# Reading a Helical Face: A Nanobody on an RNA Polymerase Alpha C-Terminal Domain

## The starting design and how it sits

The target is the RNA polymerase alpha subunit C-terminal domain-containing protein from Mucilaginibacter, or one domain of it. The binder is a nanobody of 114 residues. Both chains are numbered sequentially, so the binder's numbers do not follow an antibody scheme.

Target sequence: MKNPEILSVPIHKLPVSRLFKQGSERLGFGTLQEILDETPGKLMKKENFNYVWFGELIDILTAEGLLHLLQPTQGNSRV

Starting design: QVQLVESGGGLVQAGGSLRLSCAASGSIGSIEYLGWYRQAPGKQRELVAAIATGLPPYYADSVKGRFTLSRDNAKNTVYLQMNSLKPEDTAVYYCNVLSNGFYWGQGTQVTVSS

The predicted pose of the binder on its target:
Amino acid sequence: MKNPEILSVPIHKLPVSRLFKQGSERLGFGTLQEILDETPGKLMKKENFNYVWFGELIDILTAEGLLHLLQPTQGNSRV
Amino acid sequence: QVQLVESGGGLVQAGGSLRLSCAASGSIGSIEYLGWYRQAPGKQRELVAAIATGLPPYYADSVKGRFTLSRDNAKNTVYLQMNSLKPEDTAVYYCNVLSNGFYWGQGTQVTVSS
């Protein structure tokens, strides 16, 4: 069982790109947990969505072993 | 357990073409997002092309006009057509798919000789 403290750290304090920090701010997210509270489908429908931001999100989550928390649509169980 | 399998990599001369394929080992449902990434030796992995349902595709500036995403609905397979290849395109190419979950392929090597 992972206890991912990184999810509650403010994004502006994470060792992530400036583009990711700015993109997260434009989308209204302060932490990775806030991003993960959305489904990928809802994220991709946001007006300020961009693929580079989403690609970095996937890379960050993959590197932390947390990509499984980015849950698809409403048919899935919550972690 | 569903796995993605990339294919179509190999050695090609500069100016040549390759078509990469990304196919699932079993049924994964509808694809909501597809991304092609690449990682060259000594560099960070980068997104080169992507498409999500209802949005126009994305291409990195370094590949725009040369690479094209496509889909064969009869085979339920997605492709990256790579034209006018350059030595700088040499990398391992990975597909990443969102459907009923997120899936990564294990990668296919593309080597472009001068």

Structures and outcomes alike are computed, not measured: each change in binding reflects how a structure prediction model judges the interface of that variant.

The target offers a largely greasy helical surface, with M44, Y51, F54, I58 and L67 on helices and F49 and L70 on loops. Y51 is the busiest residue. In the binder's CDR1, Y33 lies against M44, Y51, F54 and I58. CDR2 gathers around Y51: A50, A52 and L55 all touch it, the backbones of A52 and P56 hydrogen-bond to it, and Y58 covers it together with V52. In CDR3, F102 sits among F54, I58, L67 and L70, while L98 rests on P40 and P72.

The framework contributes too. Y37 meets G55, L47 meets Y51, R45 forms a salt bridge with D59, and W104 contacts I58 and hydrogen-bonds to T62. This design is the first reference, the one each variant is compared with until another replaces it.

## The greasy center and its rim

The first variant combines I to A at position 51 with F to K at position 102. It is predicted to be a much weaker binder, so the reference stays. I51 only grazes the target's Y51, whereas F102 is surrounded by F54, I58, L67 and L70. The model finds no arrangement of this variant that it trusts. A likely reason is that lysine brings a positive charge into a greasy setting, though the pair was not separated.

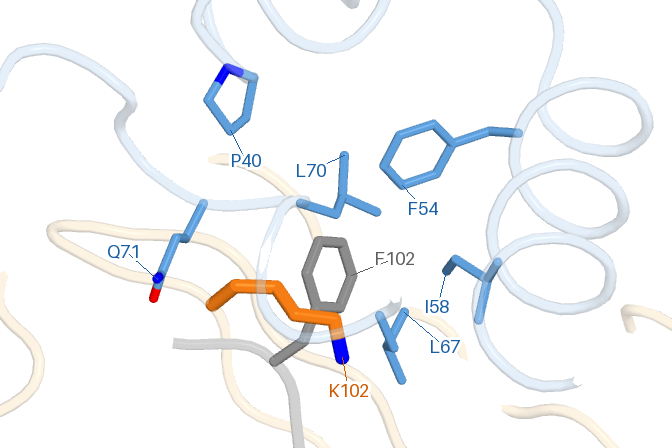
F to K at position 102 of the binder, near P40, F54, I58, L67, L70 and Q71 of the target; the old side chain is gray, the new one orange and the target's residues blue. Dashes in these pictures mark polar contacts in a single prediction; the text follows the consensus of the predictions, so the two can differ.

Next come E to W at position 32, in CDR1, and N to R at position 100, in CDR3. Together they are predicted to be harmful, and the reference is kept. E32 makes slight contact with the target's G41 and M44; W32 settles against G41 alone. R100 touches P72 as lightly as N100 did. Elsewhere, Y37 loses its contact with G55 and W104 its hydrogen bond to T62. Perhaps a large ring gains little from a glycine, which has no side chain to offer.

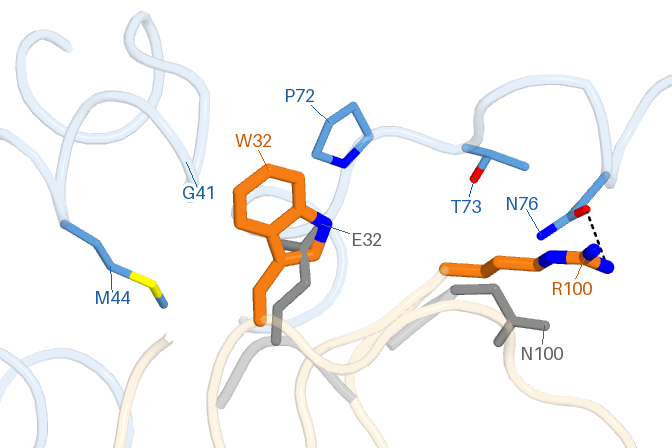
E to W at position 32 and N to R at position 100, with G41, M44, P72, T73 and N76 of the target.

Another variant carries Y to V at position 33 and L to W at position 98. By the model it is far less likely to bind, and the reference does not change. Y33 had covered M44, Y51, F54 and I58, and L98 had rested on P40 and P72; no reliable pose remains to show what replaces those contacts. Valine is much smaller than tyrosine and has no ring, which may leave the helical face poorly covered, but the tryptophan at 98 could share the blame.

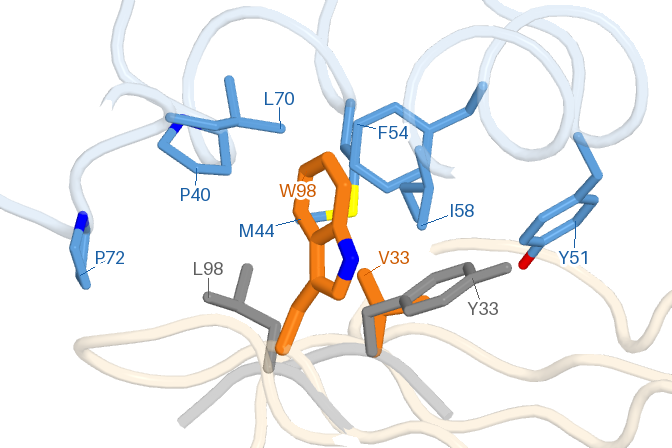
Y to V at position 33 and L to W at position 98, laid onto the earlier design's pose, with P40, M44, Y51, F54, I58, L70 and P72 of the target.

## The edges of CDR2 and CDR3

I to F at position 51 is tried alone. It is predicted to be harmless, with no real gain, and the reference carries on. Both side chains make only marginal contact with the target's Y51. With so little contact before or after, the extra size of phenylalanine probably has little to act on.

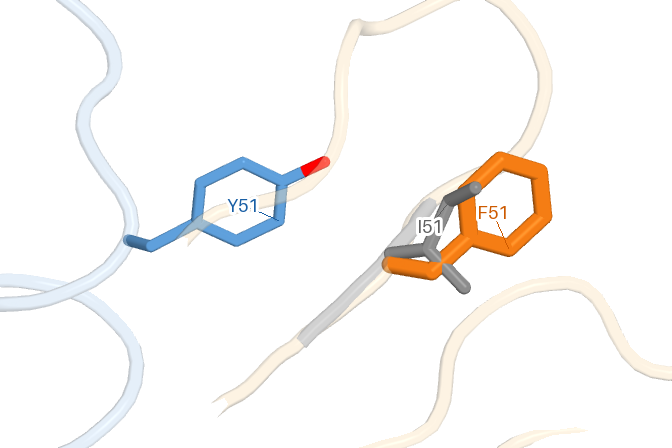
I to F at position 51, beside Y51 of the target.

At position 96 in CDR3, N to F is also a single mutation. The model expects binding about equal to the reference, which is retained. N96 scarcely reaches the target's I58, while F96 lies firmly against it. In exchange, F102 gives up F54 and I58, and W104 loses its hydrogen bond to T62. The greasy newcomer may simply be taking over surface that its neighbor already used.

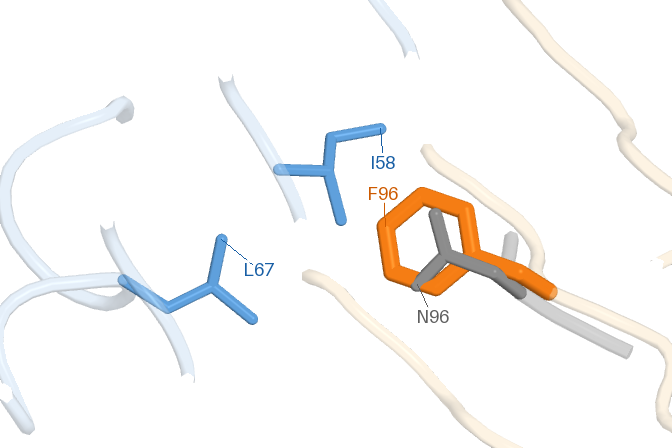
N to F at position 96, with I58 and L67 of the target.

The next variant joins L to R at position 55 with N to G at position 100. It is predicted to be a stronger binder and becomes the new reference. L55 had covered the target's F49 and Y51. R55 keeps both contacts, and its side chain adds hydrogen bonds to the backbone of M44 and K46. Position 100 still only brushes P72. Arginine may suit this spot because it pairs a long side chain with a polar, hydrogen-bonding end, but the two mutations arrived together and their effects cannot be separated.

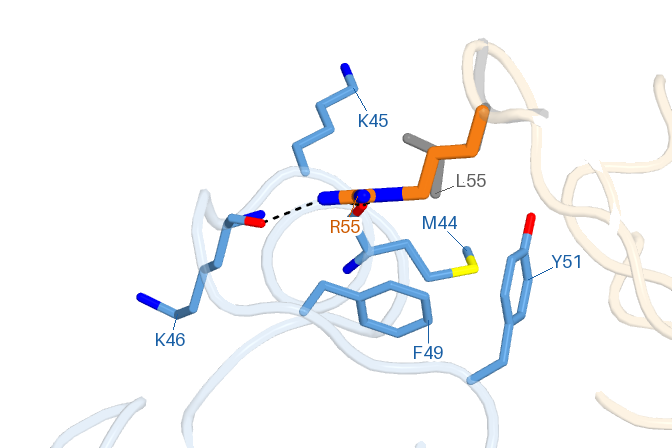
L to R at position 55, with M44, K45, K46, F49 and Y51 of the target.

## CDR3 over the helices

In the new reference, F102 also reaches P40. The variant here has N to Y at position 96 and F to M at position 102, and it is predicted to be harmful; the reference holds. Y96 gains I58 and L67, yet M102 keeps only F54, L67 and L70, giving up P40 and I58. Y37, L98 and W104 each pick up a new contact, but the salt bridge between the binder's R45 and the target's D59 disappears. New greasy contacts may not repay the loss of that charge pairing.

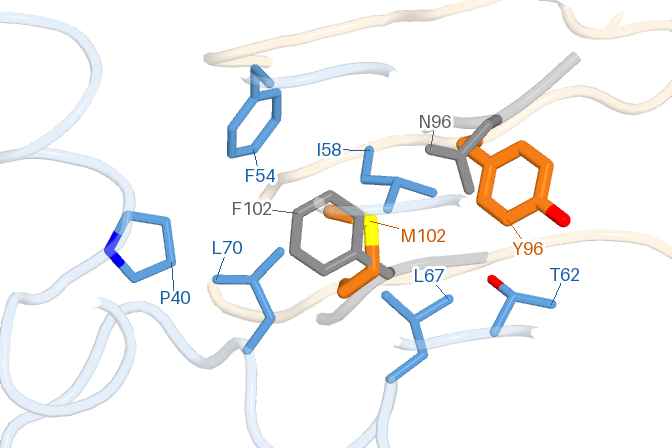
N to Y at position 96 and F to M at position 102, with P40, F54, I58, T62, L67 and L70 of the target.

Y to D at position 33 is then paired with N to R at position 96. This variant is expected to be a much weaker binder, and the reference is unchanged. Y33 had spread over M44, Y51, F54 and I58, while N96 lightly touched I58. The model offers no dependable pose with the new residues. Both mutations place a charge beside a mostly greasy surface, a plausible cause, though either one might be enough.

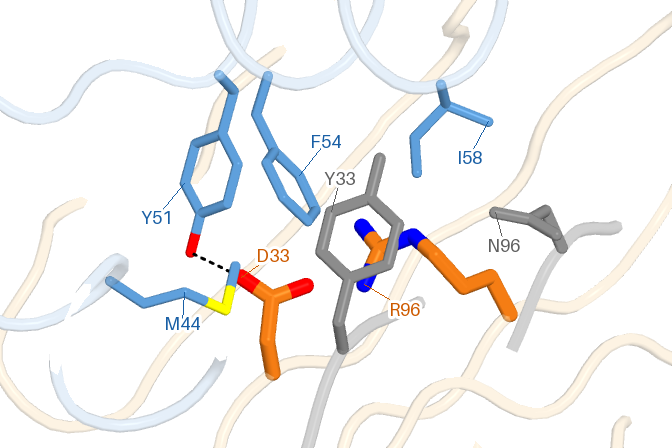
Y to D at position 33 and N to R at position 96, with M44, Y51, F54 and I58 of the target.

## CDR2 around Y51

Two acidic residues enter CDR2: I to E at position 51 and A to D at position 52. The pair is predicted to be strongly harmful, leaving the reference in place. E51 still just grazes the target's Y51. D52 keeps the backbone hydrogen bond to Y51 and adds one from its side chain, but loses M44. Further away, R45 loses its salt bridge with D59, R55 its hydrogen bond to the backbone of K46, and P56 its backbone hydrogen bond to Y51. The added negative charges may disturb the loop's other polar contacts; which acid matters more is unknown.

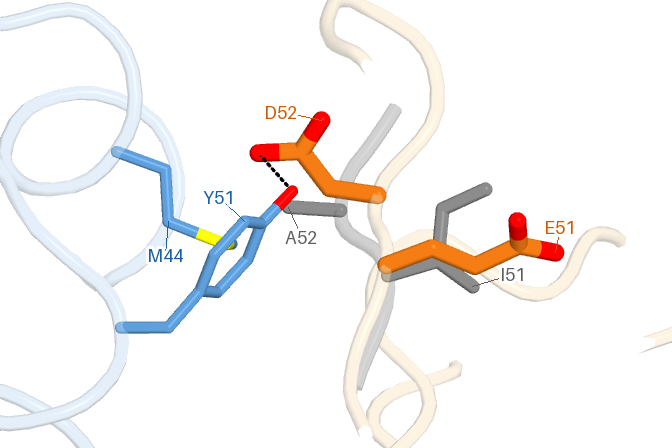
I to E at position 51 and A to D at position 52, with M44 and Y51 of the target.

Position 51 returns with I to V, by itself. It is predicted to be harmless, and the reference stays. V51, like I51, has only slight contact with the target's Y51. The two side chains are both greasy and close in size, which fits the lack of change.

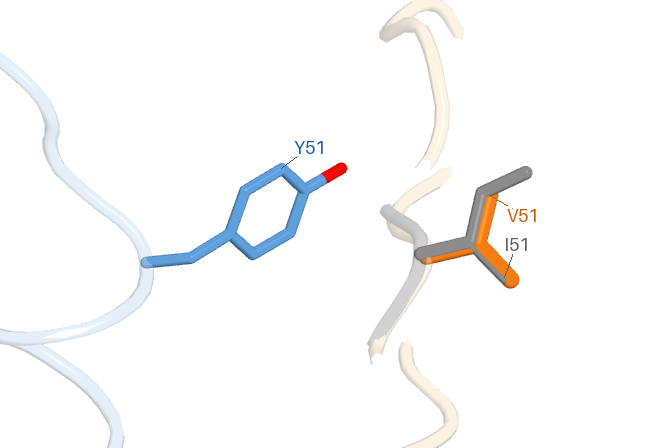
I to V at position 51, beside Y51 of the target.

## CDR1 at position 33

Y to K at position 33 is tested with nothing else altered. By the model it is far less likely to bind, so the reference is kept. Y33's contacts with M44, Y51, F54 and I58 are replaced by no pose worth trusting. Because this mutation stands alone, the predicted harm belongs to it. Lysine has no ring and carries a charge, a poor match for greasy neighbors.

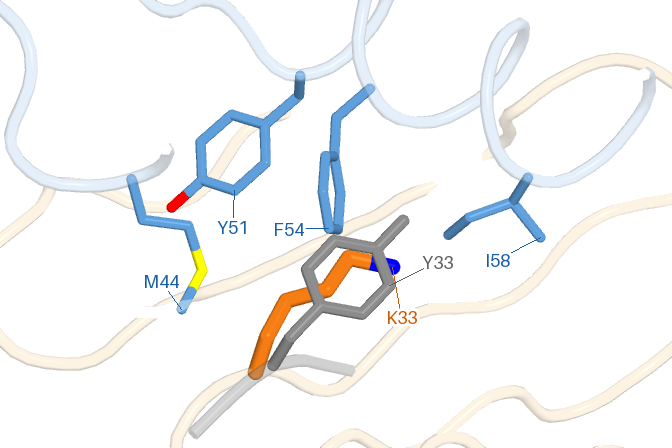
Y to K at position 33, with M44, Y51, F54 and I58 of the target.

## CDR2 and CDR3 together

Here A to I at position 50 accompanies F to M at position 102. The variant is predicted to be a much weaker binder, and the reference remains. A50 lies directly against the target's Y51, and F102 against P40, F54, I58, L67 and L70. The prediction gives no settled replacement for either set of contacts. Isoleucine is bulkier than alanine and may crowd Y51, but the change at 102 leaves the cause open.

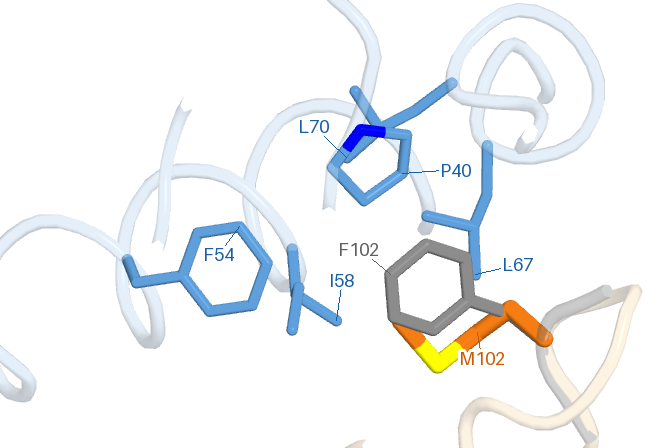
F to M at position 102, laid onto the earlier design's pose, with P40, F54, I58, L67 and L70 of the target.

A to F at position 50 comes with R to Y at position 55. The model predicts severe harm, and the reference is not replaced. A50 had been touching Y51; R55 had contacted F49 and Y51 while hydrogen-bonding to the backbone of M44 and K46. None of this survives in a pose the model trusts. Phenylalanine is far larger than alanine, so crowding is again possible, as is the loss of arginine.

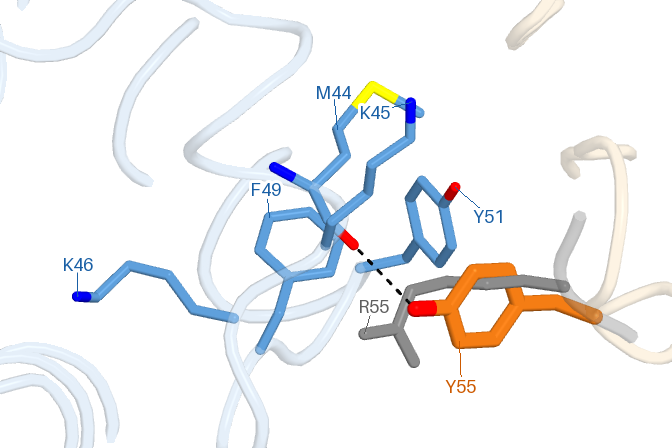
R to Y at position 55, with M44, K45, K46, F49 and Y51 of the target.

The following variant has P to H at position 57 and Y to I at position 58. It is expected to bind much more weakly, and the reference continues. P57 has only a glancing contact with the target's Y51, while Y58 covers both Y51 and V52. No firm pose emerges for the pair. Losing the broad ring at 58 may matter most, since Y58 had more contact to lose, but that is not isolated.

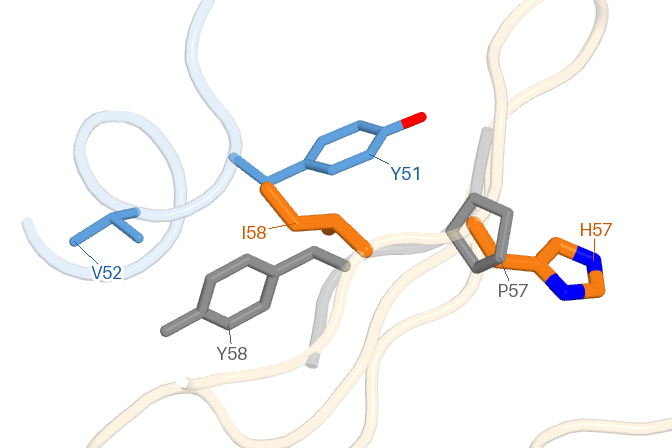
P to H at position 57 and Y to I at position 58, with Y51 and V52 of the target.

R to T at position 55 is combined with F to L at position 102. Binding is predicted to be far less likely, and the reference stands. R55 had joined F49 and Y51 to the backbone of M44 and K46; F102 had spanned P40, F54, I58, L67 and L70. The model cannot place the variant with confidence. Threonine is much shorter than arginine and leucine lacks a ring, so either change could weaken the interface.

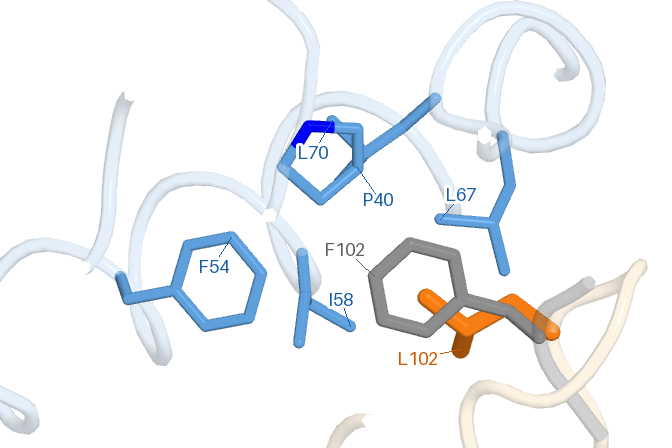
F to L at position 102, with P40, F54, I58, L67 and L70 of the target.

## The aromatic positions of CDR1 and CDR3

At position 33, Y to W is made alone. It is predicted to be helpful, and this variant becomes the reference. W33 keeps every neighbor of Y33: M44, Y51, F54 and I58. Nearby, the side chain of Y37 gains a hydrogen bond to the backbone of G55. Tryptophan's larger aromatic surface probably suits these greasy residues.

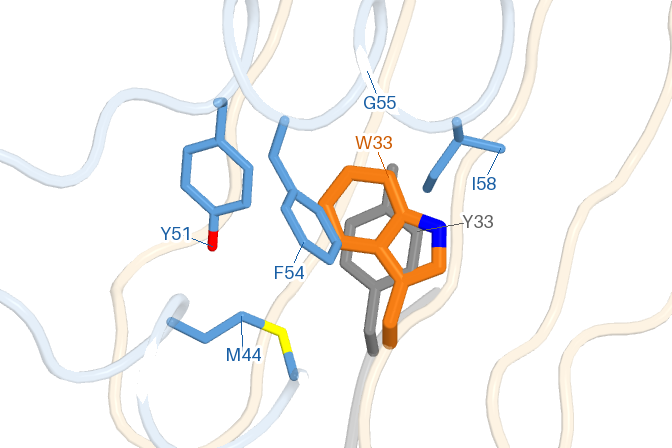
Y to W at position 33, with M44, Y51, F54, G55 and I58 of the target.

With W33 in place, L to V at position 98 is joined by F to I at position 102. The variant is predicted to be a much weaker binder, and the reference is retained. V98 still rests on P40. I102 holds on to L67 and L70 and adds Q71, but drops P40, F54 and I58, while W104 no longer lies against T62. Isoleucine is smaller than phenylalanine and has no ring, which may explain the narrower coverage.

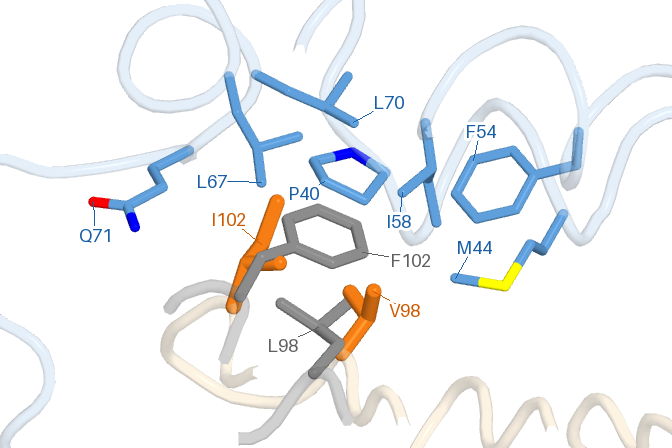
L to V at position 98 and F to I at position 102, with P40, M44, F54, I58, L67, L70 and Q71 of the target.

## The complete interface

The best design overall carries W33, R55 and G100. It is predicted to be a much stronger binder than the starting design, although the model is only moderately confident in its interface.

Final design: QVQLVESGGGLVQAGGSLRLSCAASGSIGSIEWLGWYRQAPGKQRELVAAIATGRPPYYADSVKGRFTLSRDNAKNTVYLQMNSLKPEDTAVYYCNVLSGGFYWGQGTQVTVSS

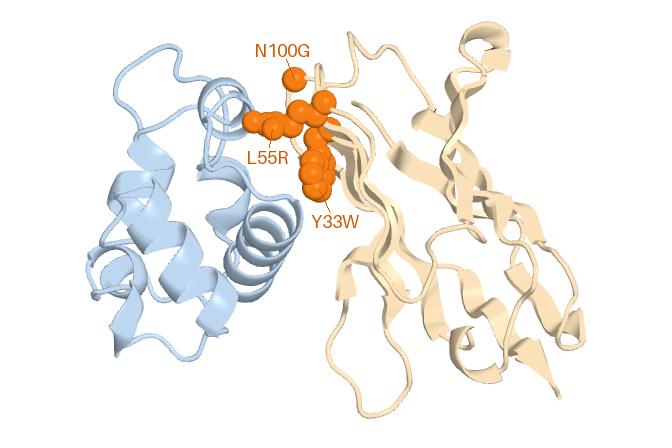
The whole final complex, with the target pale blue, the binder pale orange and the side chains that differ from the start shown as orange spheres.

## What this target wants from a binder

The predictions favor a broad aromatic side chain at position 33, facing M44, Y51, F54 and I58. This is the best-supported lesson: alone, tryptophan helps and lysine does great harm. Valine and aspartate also fare badly there, though each came with a partner.

Phenylalanine is favored at position 102, among P40, F54, I58, L67 and L70. Lysine, methionine, leucine and isoleucine all appear in weaker variants, but never alone, so the preference is consistent rather than proven.

Around Y51, the predictions favor keeping alanine at 50 and 52 and tyrosine at 58, and avoiding bulk at 50 or acids at 51 and 52. These too rest on paired mutations. Arginine at 55 looks useful for combining contact with F49 and Y51 and hydrogen bonds to the backbone of M44 and K46, but its gain arrived alongside glycine at 100.

Position 51 tolerates valine or phenylalanine, and 96 accepts phenylalanine, without predicted benefit. In the framework, R45 facing D59, Y37 at G55 and W104 near I58 and T62 were never mutated. Keeping them is the cautious choice, especially as the R45 salt bridge is missing from two of the weaker variants.